Biochemist: The target is a TPR domain protein from Treponema: MQEIKEGFIKTSELPVKTLTAEQKAKLNLRGNELYNKKDIAAAERIFITTGYSDGLVRIGDYYANRNEHLKALKFYHLAHNTNKEGILLDKLAEIIRMLI

The starting minibinder is: MTIEEFLQLLRAKAYKSMKETGNKDKEKYEKLFAKAQKLAEQAKAAEGSPEQKEIYKKLAKQMSKLMDYIQ

Predicted structure:
């Protein structure tokens, strides 16, 4: 039998699938706190890990309001927000087309 | 600034960031970068066609992935 086994203790980059709903809820609460404190980078790492769509949209909006459109696109995509992603893609496609 | 010139600017920024952070994922980056160059070529080749807009959207998505390598 394999009680202590190998390979089970790994990096903090474990797949999201290993998180329970309770663990995600606690992380998302922490992510919201970090976002409210303006620690955007920490908040976004949490929301990426948990897949929290509303949090990811909020991060996308943060970058869009700063005109960091390519970063915003990433977060709208991760959030599965096809409406905001599509609107931003239309804008980006036109910007790219007009590069001189 | 052309699309290719813009892509080269992104590449230079990505290499600076990888050097500063010790990120050694150059091979993965170059594969993503090559895809962006191919999409840019395809978009130019599709000038005047309705498909060009969809190719630009794919390019925007690819550029977003390249941004992961820039601080």
């Amino acid at each position: 039998m394999q009680e202590i086994k190998e390979g089970f203790i790994k990096t903090s980059e474990l797949p999201v699938k290993t998180l329970t709903a309770e663990q995600k809820a606690k992380l998302n609460l922490r992510g919201n706190e970090l976002y409210n404190k303006k620690d955007i980078a920490a908040a976004e790492r949490i929301f990426i890990t948990t897949g929290y769509s509303d949090g990811l949209v909020r991060i996308g909006d943060y970058y869009a309001n700063r005109n960091e459109h390519l970063k915003a696109l990433k977060f709208y995509h991760l959030a599965h927000n096809t409406n905001k992603e599509g609107i931003l893609l239309d804008k980006l496609a036109e910007i790219i087309r007009m590069l001189i | 600034m052309t699309i290719e010139e813009f892509l080269q600017l992104l590449r230079a920024k990505a290499y600076k960031s990888m050097k500063e952070t010790g990120n050694k994922d150059k091979e993965k980056y170059e594969k993503l970068f090559a895809k962006a160059q191919k999409l840019a070529e395809q978009a130019k080749a599709a000038e005047g066609s309705p498909e060009q807009k969809e190719i630009y959207k794919k390019l925007a998505k690819q550029m977003s992935k390249l941004m992961d390598y820039i601080q």

Structural biologist: Every structure and binding effect we discuss is computed, not measured.

Biochemist: Is D68Y in the binder predicted to be favourable or unfavourable for binding?

Structural biologist: Unfavourable. Asp68, on binder helix 3, forms a salt bridge with the target's Lys74. Tyrosine cannot supply that charge, which may explain why the mutant has no reliable docking. The starting design remains our template.

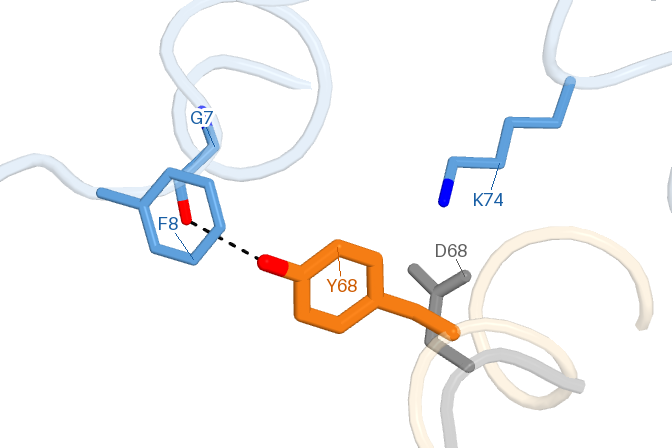
D68Y near target Lys74, with the old side chain gray, the new one orange and target residues blue. Only one of the repeated predictions is pictured each time, with dashes for its possible hydrogen bonds; the text counts only contacts that most of the models share.

Biochemist: Is predicted binding lower or higher after K61E?

Structural biologist: Much lower. Lys61 lies against target Leu89, and with glutamate the model cannot place the binder confidently. An acid is probably unwelcome near the target's Glu85.

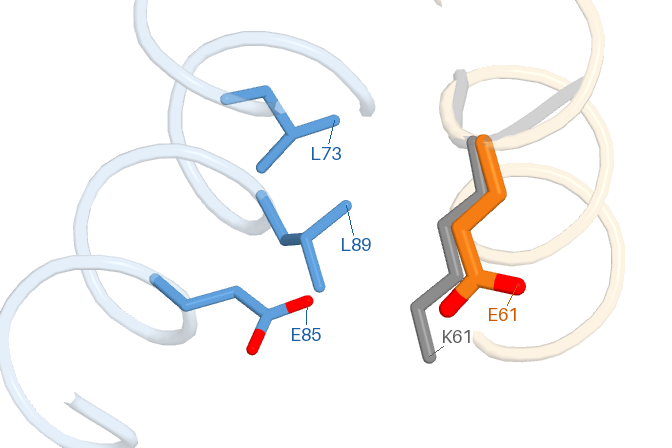
K61E overlaid on the template's pose, with target Leu73, Glu85 and Leu89.

Biochemist: So if I introduce L59S, does predicted binding go down?

Structural biologist: Yes, sharply, and the docking becomes uncertain. Leu59 only grazes target Ile96, so that contact hardly explains it. Perhaps leucine also supports the binder's own fold.

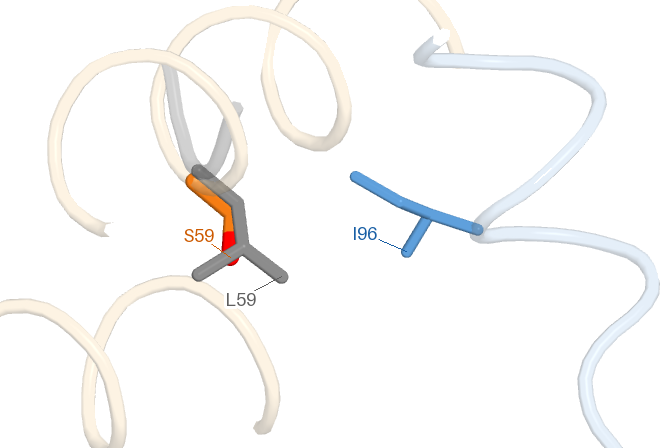
L59S overlaid on the template's pose, with target Ile96.

Biochemist: Does the model find K57P favourable or unfavourable?

Structural biologist: Strongly unfavourable, with no dependable pose. Lys57 rests against target Leu89 and pairs with Asp90. Proline removes the charge and probably distorts helix 3.

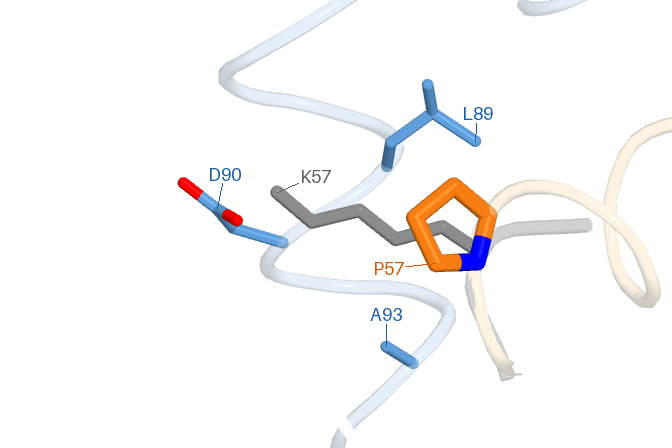
K57P overlaid on the template's pose, with target Leu89, Asp90 and Ala93.

Biochemist: Is computed binding lower or higher with T2E?

Structural biologist: Far lower. Thr2, in the binder's N-terminal loop, just brushes target Ile100, and the mutant has no convincing placement. So light a contact leaves the loss unexplained.

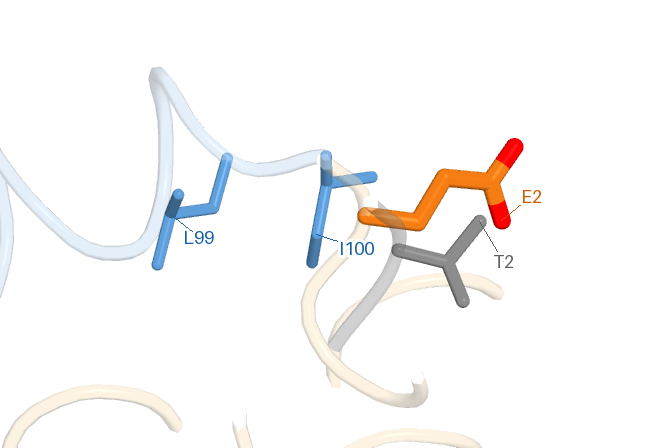
T2E with target Leu99 and Ile100.

Biochemist: If I introduce S64Y, is binding expected to fall?

Structural biologist: Yes, steeply. Ser64 nestles against target Leu70 and hydrogen-bonds to its backbone. The tyrosine mutant has no trustworthy pose, plausibly because the ring is too bulky for so close an approach.

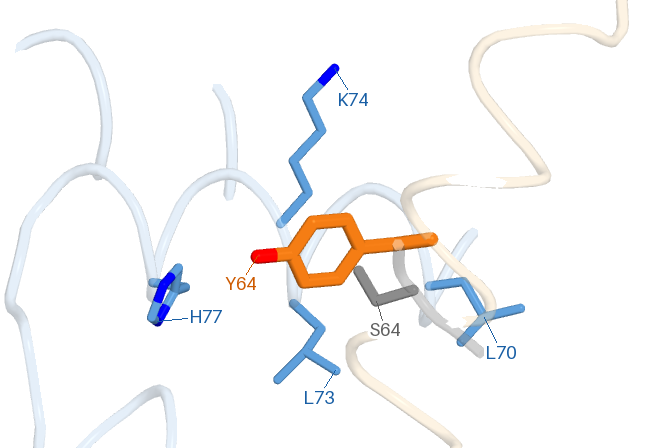
S64Y with target Leu70, Leu73, Lys74 and His77.

Biochemist: Is L59T/A60G predicted to help or hurt?

Structural biologist: It hurts badly, leaving the docking unresolved. Leu59 skims target Ile96, while Ala60 sits against Leu92. Both mutations remove nonpolar surface and could weaken the helix, but I cannot separate their effects.

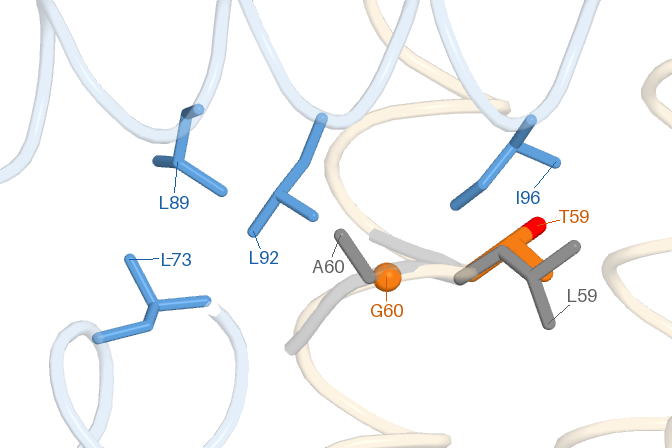
L59T/A60G overlaid on the template's pose, with target Leu73, Leu89, Leu92 and Ile96.

Biochemist: Is modelled binding lower or higher after Y56F/K57M?

Structural biologist: Lower, and the pose is unreliable. Tyr56 lies across target Ala93, Ile96 and Arg97, and Lys57 pairs with Asp90. Methionine cannot make that salt bridge, a plausible cost, though phenylalanine may also contribute.

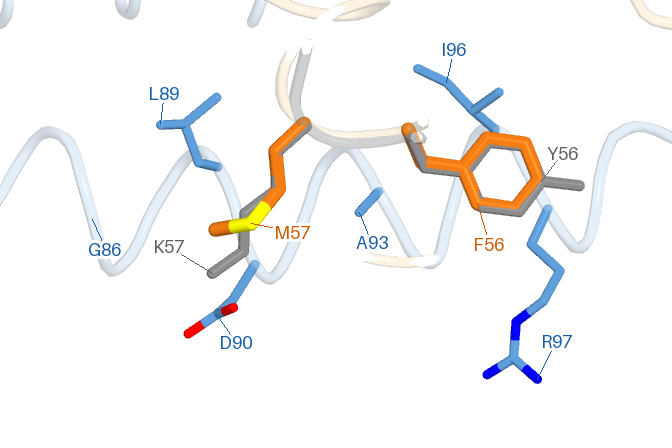
Y56F/K57M with target Leu89, Asp90, Ala93, Ile96 and Arg97.

Biochemist: So if I introduce K61R/M67Q, does predicted binding go down?

Structural biologist: No, it rises substantially. Arg61 keeps lysine's contact with target Leu89 and adds a salt bridge to Glu85. Gln67 lies against target Leu70 and Lys71, as methionine does, while binder Phe6 loses touch with Leu99. The new bridge is an attractive explanation, consistent with K61E, but neither mutation is tested alone. This mutant becomes the template.

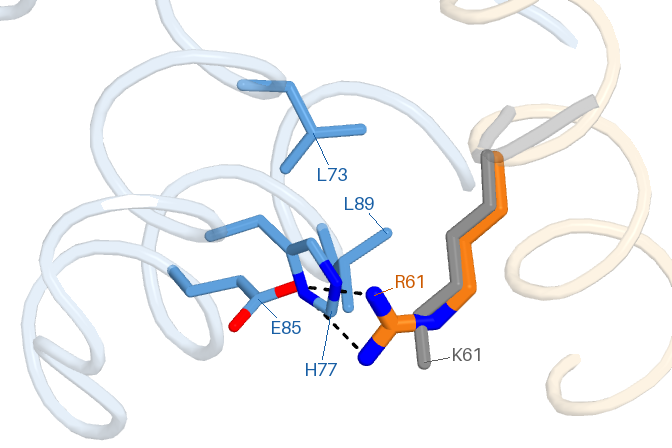
K61R with target Leu73, His77, Glu85 and Leu89.

Biochemist: Is K53D/I55L favourable or unfavourable in the predictions?

Structural biologist: Neither; it looks neutral. Lys53 pairs with target Asp90. Asp53 instead faces that like charge but forms a salt bridge with target Arg97, which may compensate. Neither isoleucine nor leucine at binder position 55 touches the target consistently. The template stays.

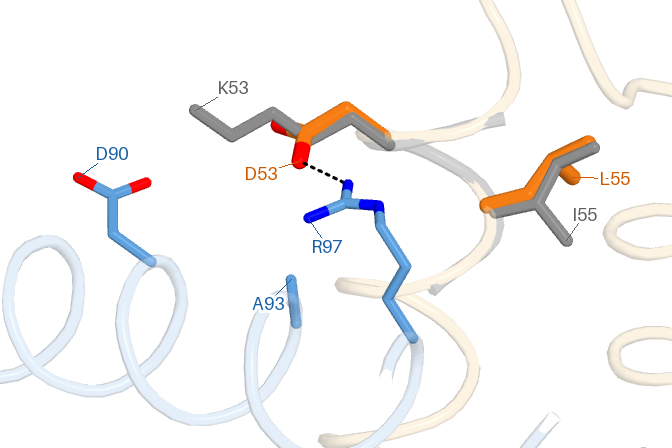
K53D/I55L with target Asp90, Ala93 and Arg97.

Biochemist: Is predicted binding lower or higher after I3L/D68E?

Structural biologist: Lower. Leu3, on helix 1, meets target Ile96 and Ile100 just as isoleucine does, and Glu68 preserves the bridge to Lys74. Binder Gln67 does lose target Lys71, hinting at a subtle shift, but the contacts don't single out either mutation.

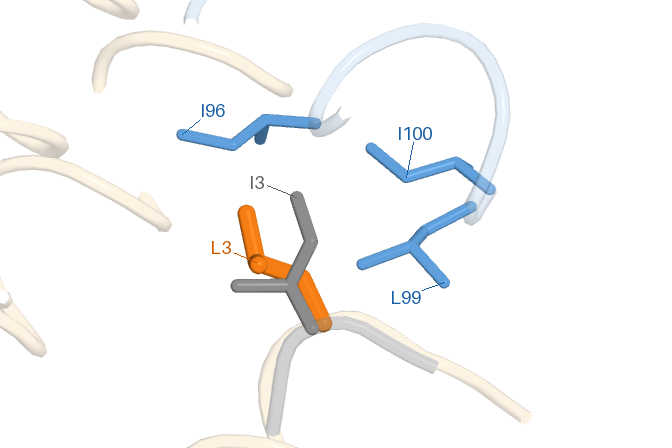
I3L with target Ile96, Leu99 and Ile100.

Biochemist: If I introduce Y56K, does computed binding drop?

Structural biologist: Yes, a long way. Lys56 still reaches target Ala93, Ile96 and Arg97, but not Ile100. Binder Ile3 also loses Ile96, and Gln67 loses Lys71. I suspect a positive charge sits poorly between nonpolar side chains and an arginine.

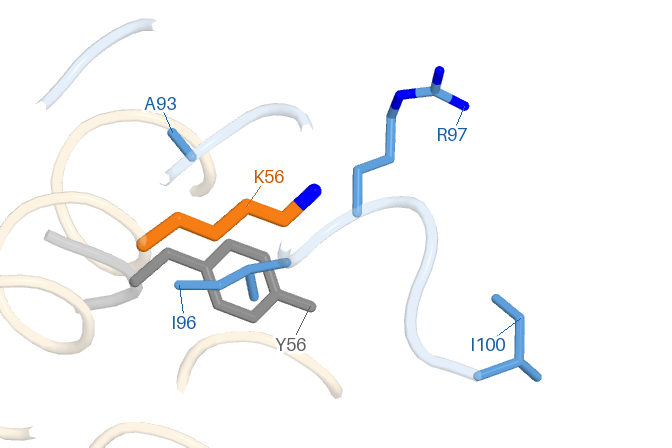
Y56K with target Ala93, Ile96, Arg97 and Ile100.

Biochemist: Is I3G/S64N predicted to be favourable or unfavourable?

Structural biologist: Very unfavourable. Ile3 leans on target Ile96 and Ile100, whereas glycine only skims Leu99 and Ile100. Asn64 gives up serine's hydrogen bond and its contacts with target Leu70 and Leu73, meeting Lys74 instead. Binder Gln67 and Asp68 lose their packing against Lys71 and Lys74, respectively. Either mutation could account for the decline.

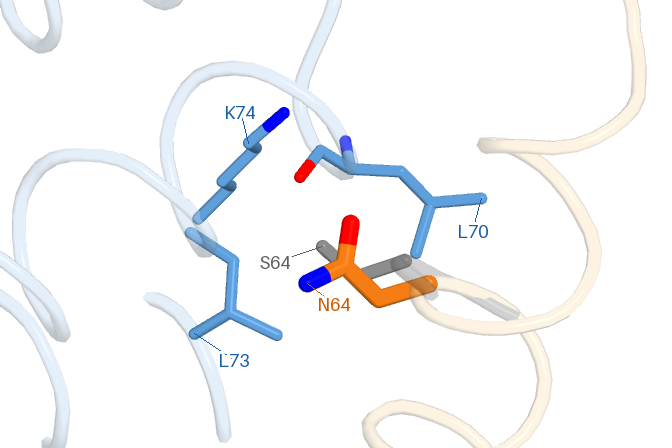
S64N with target Leu70, Leu73 and Lys74.

Biochemist: Is binding expected to be lower or higher with A60D?

Structural biologist: Much lower, without a credible docking. Ala60 tucks its methyl group against target Leu92, in a leucine-rich patch. Aspartate would probably bury a charge there with no partner.

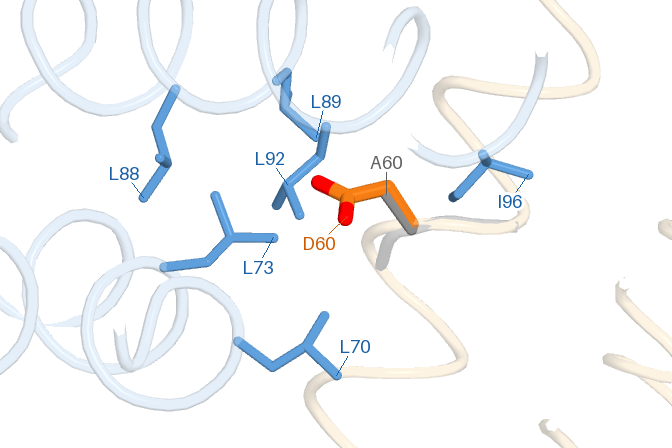
A60D overlaid on the template's pose, with target Leu70, Leu73, Leu88, Leu89, Leu92 and Ile96.

Biochemist: So if I introduce S64K/Q67F, does modelled binding go down?

Structural biologist: Yes, heavily, and the binder's position is uncertain. Ser64 fits against target Leu70 and Leu73, and Gln67 against Leu70 and Lys71. Every larger replacement for Ser64 appears in a poorer mutant, which suggests crowding, though Phe67 may share the blame.

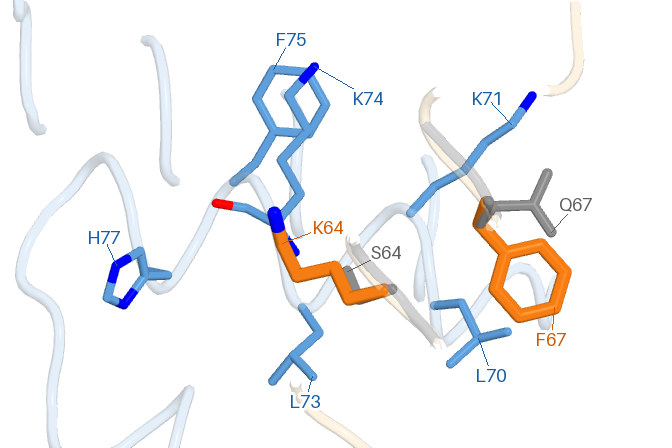
S64K/Q67F overlaid on the template's pose, with target Leu70, Lys71, Leu73 and Lys74.

Biochemist: Does the model find M1P favourable or unfavourable?

Structural biologist: Neither; it is essentially unchanged. Met1 brushes target Leu99, and proline settles against it more fully. At the chain's tip proline has no helix to break, but the closer contact brings no evident gain, so we keep the template.

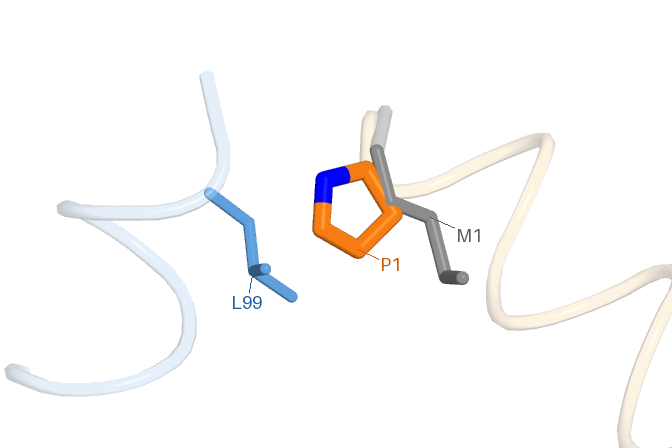
M1P with target Leu99.

Biochemist: Is predicted binding lower or higher after Y56L?

Structural biologist: Higher. Leu56 retains tyrosine's contacts with target Ala93, Ile96 and Arg97 but gives up Ile100, which binder Lys44, on helix 2, now touches. Binder Ile3 loses Ile96 and gains a backbone-to-backbone hydrogen bond with target Leu99. Lysine at 56 also gives up Ile100, so the difference probably lies in leucine being compact and uncharged, perhaps letting its neighbours settle. This mutation is kept.

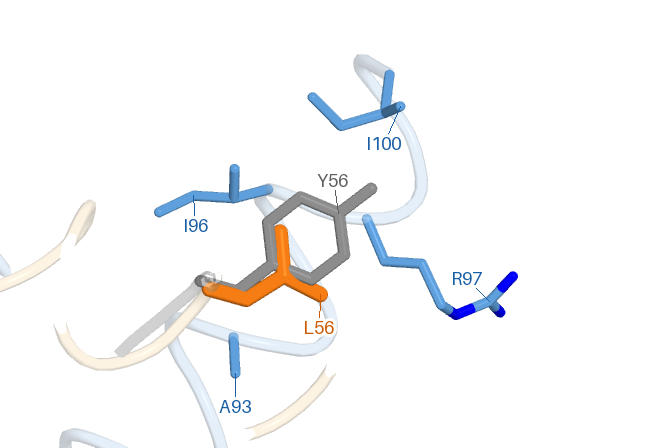
Y56L with target Ala93, Ile96, Arg97 and Ile100.

Biochemist: Which design comes out best overall?

Structural biologist: The one carrying Y56L/K61R/M67Q, which has a confidently modelled interface and is predicted to bind far better than the start: MTIEEFLQLLRAKAYKSMKETGNKDKEKYEKLFAKAQKLAEQAKAAEGSPEQKEILKKLARQMSKLQDYIQ

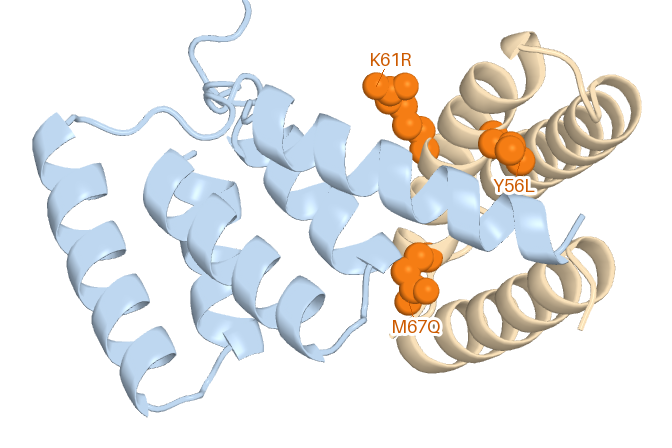
The final complex, with the target pale blue, the binder pale orange and the side chains changed by Y56L/K61R/M67Q as orange spheres.

Biochemist: What does this target want from a binder?

Structural biologist: The predictions favor a helix 3 with a nonpolar centre: Leu56, Leu59, Ala60 and Met63 covering target Leu70, Leu92, Ala93 and Ile96. They favor a small serine at 64, hydrogen-bonded to the target's Leu70 backbone, with Gln67 alongside. From helix 1, Ile3 meets target Leu99 and Ile100, and Phe6 meets Leu70.

Complementary charges surround that centre: binder Lys57 with target Asp90, Arg61 with Glu85, and Asp68 with Lys74. Binder positions 1, 53 and 55 appear more forgiving.

The predictions argue against acids at binder positions 2, 60 and 61, lysine at 56, serine at 59, bulk at 64, tyrosine at 68 and proline within helix 3.